Student: Which surface of the target does this minibinder cover? The target is a TlpA family protein disulfide reductase from Burkholderiales.

Target sequence: MKRLTLLHSALALTLALSGAWVGAQGRPATAAPSTLNATTTEGNVFDTSRLKGKVVLIFYWSTQCAVCRSHLPELRANMAGWKGKPFELVTVNMDANPEEWRSYESIAAKTQSVRPIALWSGEKLNFKLPVTVVIDSAGKEAMRLEGRIAPDAWNMVADLLP

Starting binder: RRRRRIRRRYRRRLRRRLRRIRGSPEERKKILEKLASKEGVEEMSEVLKEEGKEEGDNDIDKLSKEEIEDVYADVLFEELFKLR

Co-folded model of the target and the binder:
């Protein structure tokens, strides 16, 4: 009886050692939040640990993309509707030069009561905008939309929330 | 779909009003920059709601605060960009 219990304990210890060595950041699966490499309006590299455990909608856009800007009102409205839930709206601007983005975000900061996490990529744009990526609370990509956001997308995001 | 149409009408009314601001490009830029405020959002929304009522458009009241704020910021950005 105790020897079988010790064998089960040894297996549990093996699993525990694997877990202890990896820590909170050591999941081998998707790195969707950790693959986000972008700059805040203050010029700092964004700390992706702020996104852990949350459903994250990442919206890739540019100031020259009218279709992109046309979605911002409903993105912010849904973010506000989910106040108190584990949700973050992250916008990633793809402008080659950040100055127009900074100008836009300055106006937004002065006029908007609820703000997304607004970031600038700094990477060369090599895909069509907008792109919307939804990351579940486990850090896995749950949805990817190219182009306009279909209205039923919001129900799919809501289903990921508690 | 209905909310997108309401936002589009609000955007059009806002754009029309901002383009009526008189002055040189520099003077108009200064006025638009001062309108970049929460007070500007609230005051303009009151004006546009009154104009909508006079034209029989009661749907503007259905926009959320966040929707009004985002349309406002976007239109201000567009108009200021044109004056650079």
């Amino acid at each position: 009886m105790k020897r079988l219990t010790l064998l089960h304990s040894a297996l549990a210890l093996t699993l525990a050692l694997s877990g202890a060595w990896v820590g909170a950041q050591g999941r081998p699966a998707t790195a969707a939040p950790s693959t986000l490499n972008a700059t805040t309006t203050e010029g700092n590299v964004f700390d992706t640990s702020r996104l852990k455990g949350k459903v994250v909608l990442i919206f890739y856009w540019s100031t020259q993309c009218a279709v992109c800007r046309s979605h911002l009102p409903e993105l912010r409205a849904n973010m506000a509707g989910w106040k108190g839930k584990p949700f973050e709206l992250v916008t990633v601007n793809m402008d080659a030069n950040p100055e127009e983005w900074r100008s836009y975000e300055s106006i937004a900061a002065k006029t908007q009561s609820v703000r997304p996490i607004a970031l600038w990529s700094g990477e060369k744009l090599n895909f069509k905008l907008p792109v919307t990526v939804v990351i579940d609370s486990a850090g896995k990509e749950a949805m990817r939309l190219e182009g306009r956001i279909a209205p039923d997308a919001w129900n799919m995001v809501a289903d990921l929330l508690p | 779909r209905r909310r997108r149409r309401i936002r589009r009408r609000y955007r059009r009314r806002l754009r029309r009003r901002l383009r009526r601001i008189r002055g040189s490009p520099e003077e108009r830029k200064k006025i638009l920059e001062k309108l970049a405020s929460k007070e500007g959002v609230e005051e303009m929304s009151e004006v546009l709601k009154e104009e909508g009522k006079e034209e029989g458009d009661n749907d503007i009241d259905k926009l959320s605060k966040e929707e009004i704020e985002d349309v406002y910021a976007d239109v201000l950005f567009e108009e200021l960009f044109k004056l650079r």

Tutor: A mostly helical surface: one stretch from the target's Arg69 to Ala80, another from Glu100 to Thr111, and the loop residues Gln112 and Ser113. The binder's fifth helix does most of the covering, with help from its first and third. All structures and outcomes here are computed, not measured.

Student: Each mutant is built on the running best and compared with it. What is the predicted binding consequence of L76V?

Tutor: Decline. Leu76, in the binder's fifth helix, rests against the target's Ile107. Valine is also hydrophobic but shorter, and only grazes it, so reach seems to matter. Leucine stays.

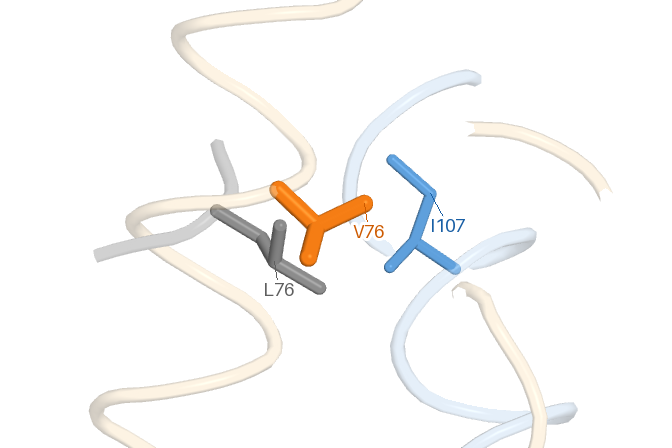
L76V beside target Ile107, with the old side chain gray, the new one orange and the target's residues blue. Here and below, any dashes link polar atoms that lie close in one sampled model; the discussion ignores those that don't recur across predictions.

Student: Is F81K predicted to be a help, a hindrance or neither?

Tutor: A help. Near the end of the same helix, both side chains lie against the target's Glu100, but a positive lysine plausibly suits that acidic neighbor better than an aromatic ring does. This mutant becomes the running best.

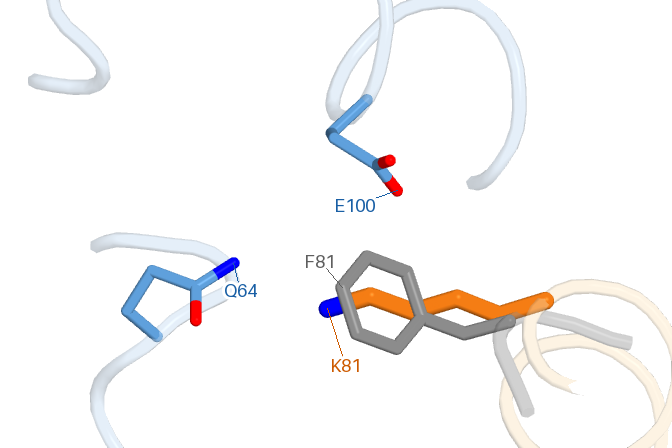
F81K with target Gln64 and Glu100.

Student: Does Y72R gain or lose predicted affinity?

Tutor: It loses a great deal. The binder's Tyr72 sits against the target's Thr111, whereas arginine finds no lasting partner, and the binder's Lys38 slips off Thr111 too. The ring probably offers a broad surface that a flexible, charged chain cannot, so it stays.

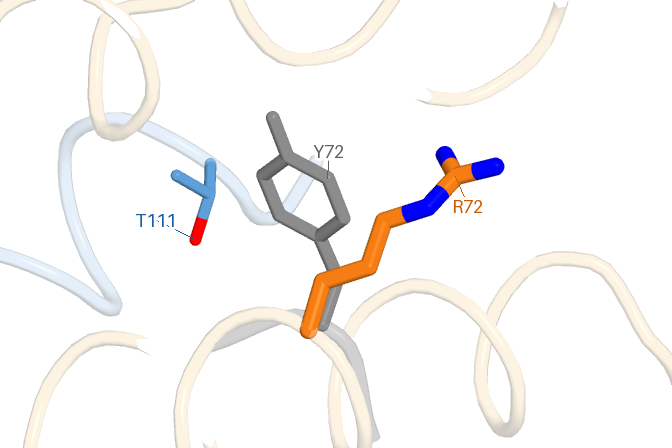
Y72R beside target Thr111.

Student: Does pairing D70V with F77N hurt or help in the model?

Tutor: It hurts badly. Valine keeps Asp70's nonpolar contacts but gives up its salt bridge to target Arg76 and hydrogen bond to Gln112. Asparagine hydrogen-bonds to target Ser103 and still meets Tyr104 and Ile107, but loses Phe77's reach to Thr63 and Arg69. Either replacement could be responsible, and neither is kept.

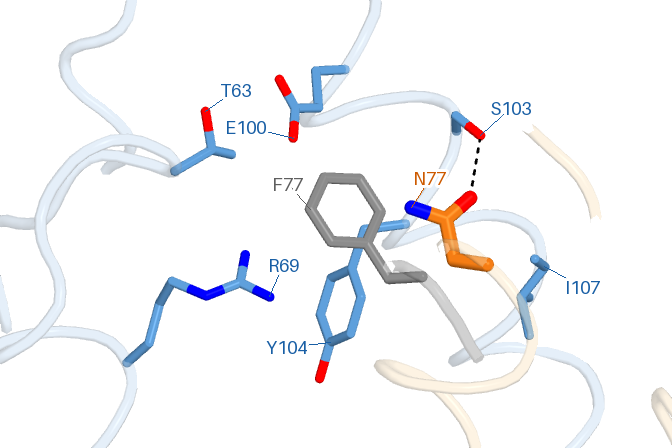
F77N among target Thr63, Arg69, Ser103, Tyr104 and Ile107.

Student: How would you describe the expected impact of S37T?

Tutor: Negligible, most likely. This binder loop position only brushes the target's Lys110 and Thr111, with or without the added methyl group. The running best keeps serine.

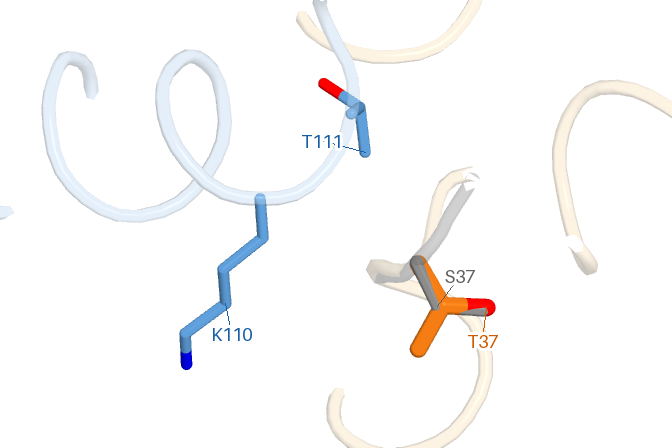
S37T near target Lys110 and Thr111.

Student: What change in binding is predicted for K65P with A73I?

Tutor: None. At the binder's position 65, proline loses a faint touch on target Ser113. Isoleucine fills more space than Ala73, nestling against target Tyr104, Ile107, Ala108, Thr111 and Gln112. A gain and a cost may cancel, or both may be small. Neither carries forward.

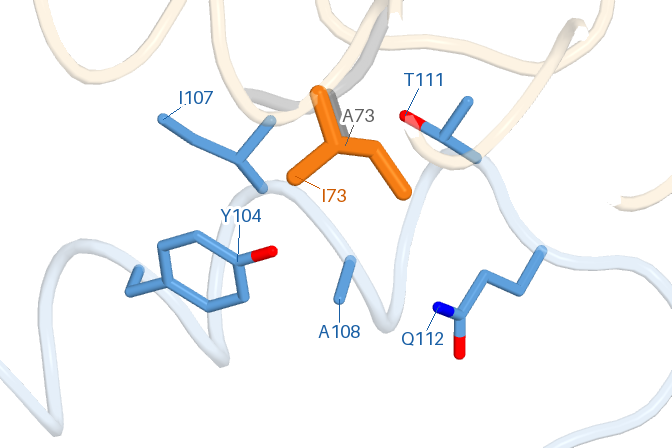
A73I among target Tyr104, Ile107, Ala108, Thr111 and Gln112.

Student: What is the computed verdict on A73K with R84K?

Tutor: A serious hindrance, so both are dropped. Lys73 hydrogen-bonds to target Tyr104 but brings a charge beside nonpolar Ile107 and Ala108, and the binder's Leu76 loses hold of Ile107. At the binder's tail, Lys84 loses arginine's salt bridge to target Glu100 and hydrogen bond to Ser103. Either change could be costly.

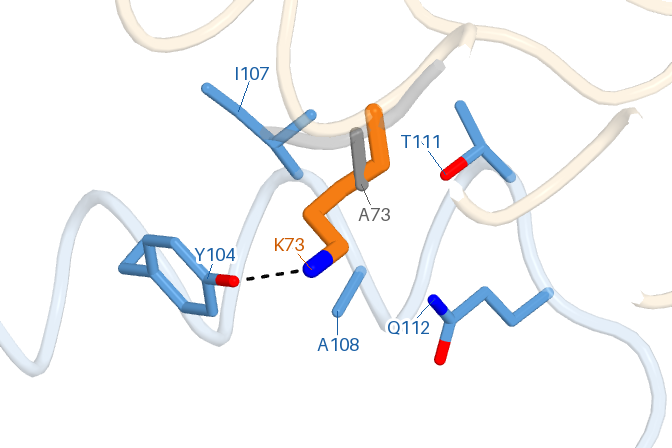
A73K among target Tyr104, Ile107, Ala108, Thr111 and Gln112.

Student: Is R7A with K65S expected to gain or lose affinity?

Tutor: To lose it. Arg7, in the binder's first helix, leans on target Pro73, which alanine fails to reach. Ser65 loses the light touch on target Ser113. I suspect the lost proline contact more, though this mutant cannot separate them. Both are set aside.

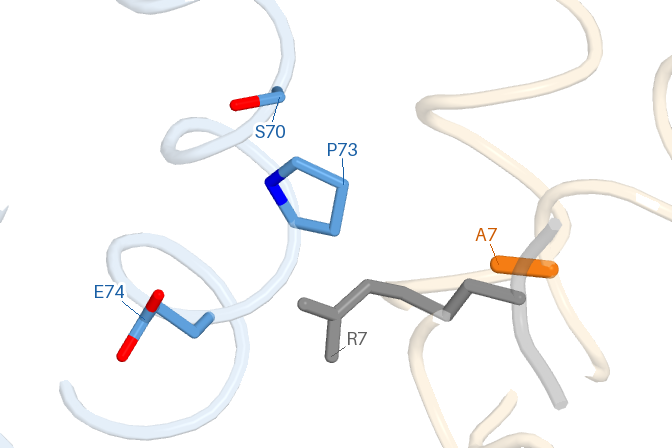
R7A near target Ser70, Pro73 and Glu74.

Student: Should we expect K38W to hurt or help binding?

Tutor: To hurt. In the binder's third helix, residue 38 keeps its backbone hydrogen bond to target Lys110, but tryptophan lies against Ser113 instead of Thr111. That exchange appears to be a poor one, and lysine remains.

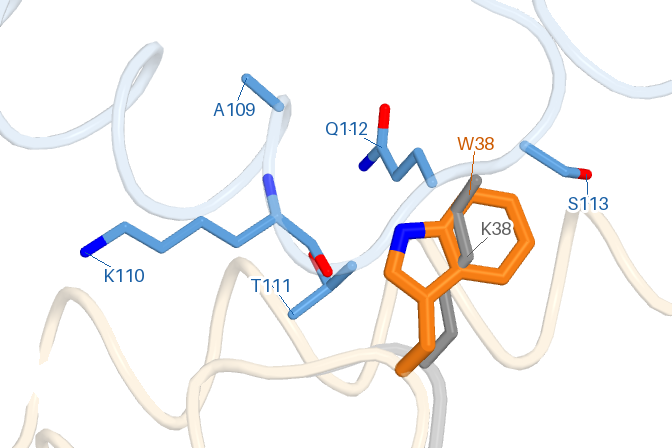
K38W beside the target stretch from Ala109 to Ser113.

Student: What impact is predicted for F77M?

Tutor: Negligible, most likely. Methionine loses target Thr63 and Arg69 but still covers Ser103, Tyr104 and Ile107, while contacts shift elsewhere. A sizable hydrophobic side chain seems sufficient here, aromatic or not. The running best keeps Phe77.

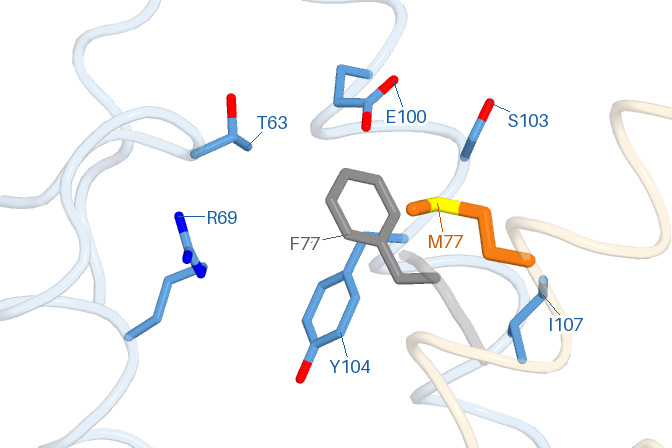
F77M among target Thr63, Arg69, Ser103, Tyr104 and Ile107.

Student: How would you sum up the binding prediction for S37H with K81F?

Tutor: A steep decline. Histidine, like serine, only skims target Lys110 and Thr111. Phe81 still meets target Glu100 but cannot complement its charge. That reverses the earlier favorable replacement, although histidine may add to the cost in ways the contacts do not show. Neither is retained.

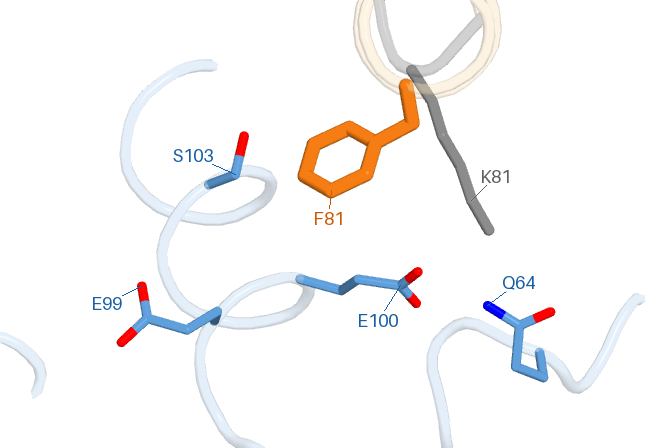
K81F with target Gln64, Glu99, Glu100 and Ser103.

Student: And K38D: a predicted help, a hindrance or neither?

Tutor: A hindrance. The backbone bond to target Lys110 survives again, but the short aspartate loses Thr111. Since tryptophan loses it too, lysine's value probably lies in laying its long chain against that threonine. Lys38 stays.

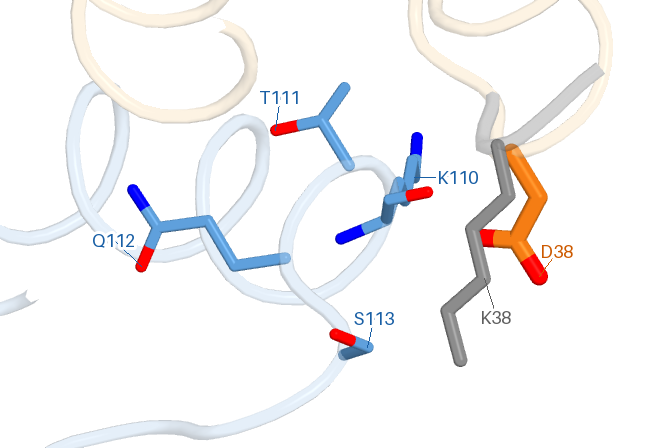
K38D beside target Lys110, Thr111, Gln112 and Ser113.

Student: Does E66A with D74N gain or lose affinity in the model?

Tutor: It loses affinity. Both sit in the binder's fifth helix. Ala66 still meets target Arg76 and Ala77 but falls short of Ala80, while neutral Asn74 forfeits aspartate's salt bridge to target Arg69. Lost reach, lost charge pairing or both could explain it. The two acids remain.

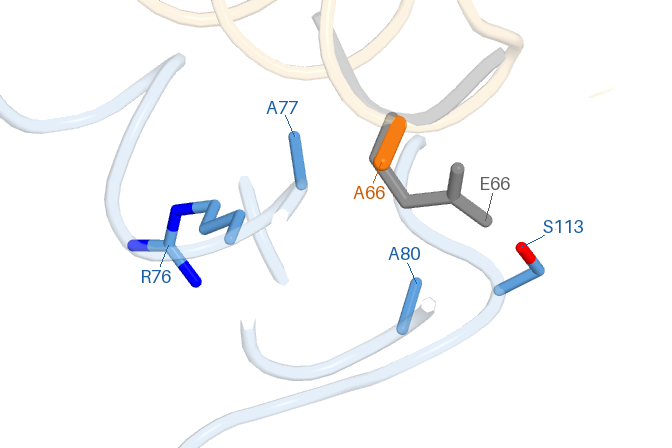
E66A near target Arg76, Ala77, Ala80 and Ser113.

Student: Is R1Q with R7L predicted to hurt or help?

Tutor: To help. At the binder's tip, Gln1 brushes target Pro151, where arginine had no steady partner. Leu7 keeps the contact with target Pro73 using a wholly nonpolar side chain. The binder's Arg4 also gains a hydrogen bond to the backbone of target Ile149 and no longer sits close to the like-charged Arg148. Trimming positive charge may let this helix settle, but the credit is shared. Both enter the running best.

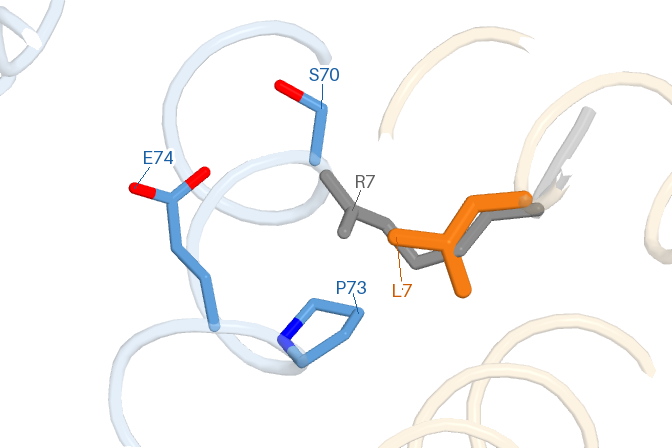
R7L near target Ser70, Pro73 and Glu74.

Student: What is the expected impact of L80W with K81N?

Tutor: Negative, most likely. Despite its bulk, tryptophan makes only glancing contact with target Ile107, which Leu80 met well, and the binder's Phe77 loses Ile107 too. Asn81 offers target Glu100 a hydrogen bond in place of the salt bridge lysine makes in the running best. Both look like poorer matches, and neither is adopted.

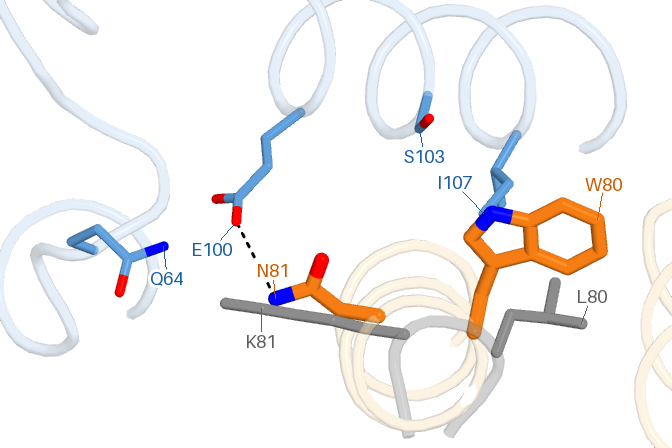
L80W and K81N with target Gln64, Glu100, Ser103 and Ile107.

Student: Briefly, what is the predicted consequence of E69K with L80R?

Tutor: A sharp decline. The binder's Glu69 forms a salt bridge with target Arg76 and hydrogen-bonds to the side chain and backbone of Ser113. Lysine reverses the charge and loses those bonds. Arg80 still meets target Ile107, but puts a charge against a hydrocarbon side chain. The binder's Lys38 and Val41 also leave target Thr111. The blame cannot be divided, and both replacements go.

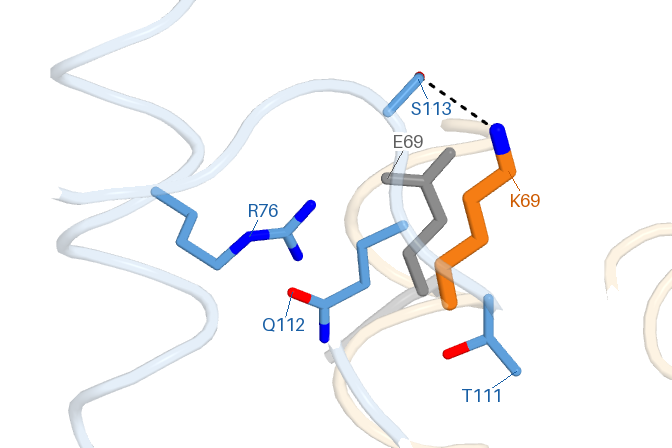
E69K among target Arg76, Thr111, Gln112 and Ser113.

Student: Your verdict from the predictions on E69A with E78V?

Tutor: A major hindrance. Ala69 retains only its contact with target Gln112, and Val78 loses glutamate's salt bridge to target Arg69. The binder's first helix sheds contacts too. Its Glu66 picks up a salt bridge to target Arg76, as in the previous mutant, without rescuing either. Glu69 therefore looks important, though it is never replaced alone. Both glutamates stay.

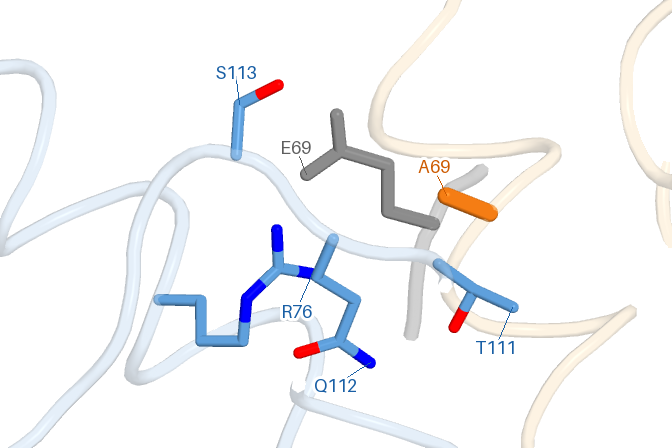
E69A among target Arg76, Thr111, Gln112 and Ser113.

Student: Does D70S gain or lose predicted affinity?

Tutor: It gains affinity. Serine stays against target Pro73 and swaps aspartate's salt bridge to Arg76 for a hydrogen bond, giving up Leu72 and Gln112. The binder's Glu66 adds a backbone hydrogen bond to that arginine. The contacts do not fully explain the gain. Perhaps a small polar group is cheaper to bury than a charge, yet still bonds to Arg76 as the earlier valine could not. This becomes the running best.

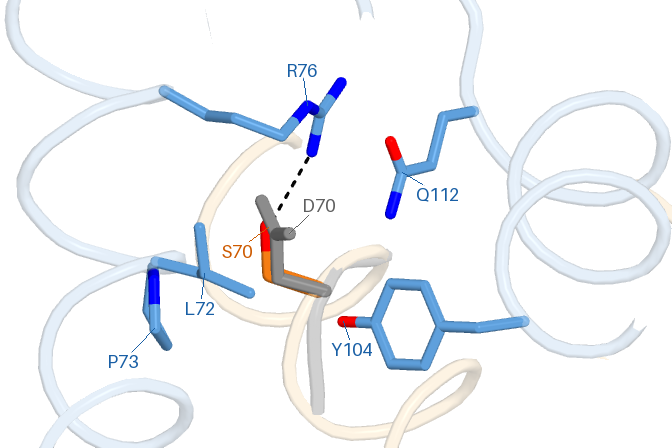
D70S among target Leu72, Pro73, Arg76, Tyr104 and Gln112.

Student: Which design is best overall?

Tutor: This last mutant, carrying R1Q, R7L, D70S and F81K. It is predicted to bind far better than the starting design, with a confidently modelled interface.

Final binder: QRRRRILRRYRRRLRRRLRRIRGSPEERKKILEKLASKEGVEEMSEVLKEEGKEEGDNDIDKLSKEEIESVYADVLFEELKKLR

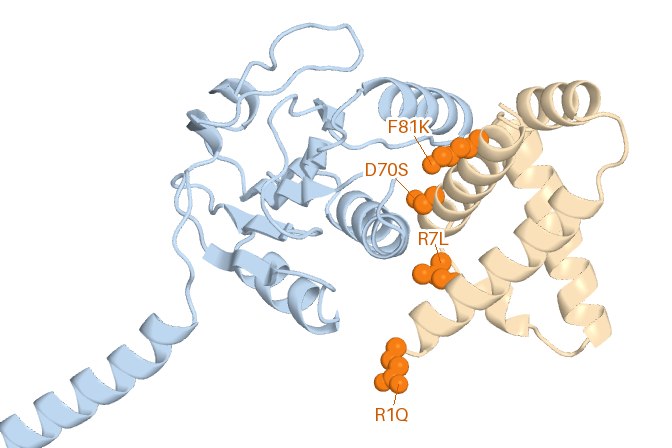
The whole final complex, with the target pale blue, the binder pale orange and the side chains that differ from the start as orange spheres.

Student: So what does this target want from a binder?

Tutor: The predictions favor a fifth helix that combines close hydrophobic contact with well-placed charges. Around the target's Ile107, they favor binder Leu76, Leu80 and phenylalanine or methionine at 77. The target's Thr111 suits the binder's Tyr72 ring and long Lys38 chain, while its Pro73 suits binder Leu7, introduced together with Gln1.

For polar partners, they favor binder Lys81 opposite target Glu100, and a small hydrogen-bonding serine at 70 beside target Arg76. Paired replacements also support, less directly, keeping binder Glu69 for target Arg76 and Ser113, and binder Asp74 and Glu78 for target Arg69.

They disfavor shortening the binder's Leu76, putting arginine at 72, or trading Lys38 for tryptophan or aspartate. From the pairs, be wary of positive charge at 69 or 73, and of bulk or charge at 80. Extra contacts alone, as with isoleucine at 73, do not guarantee better predicted binding.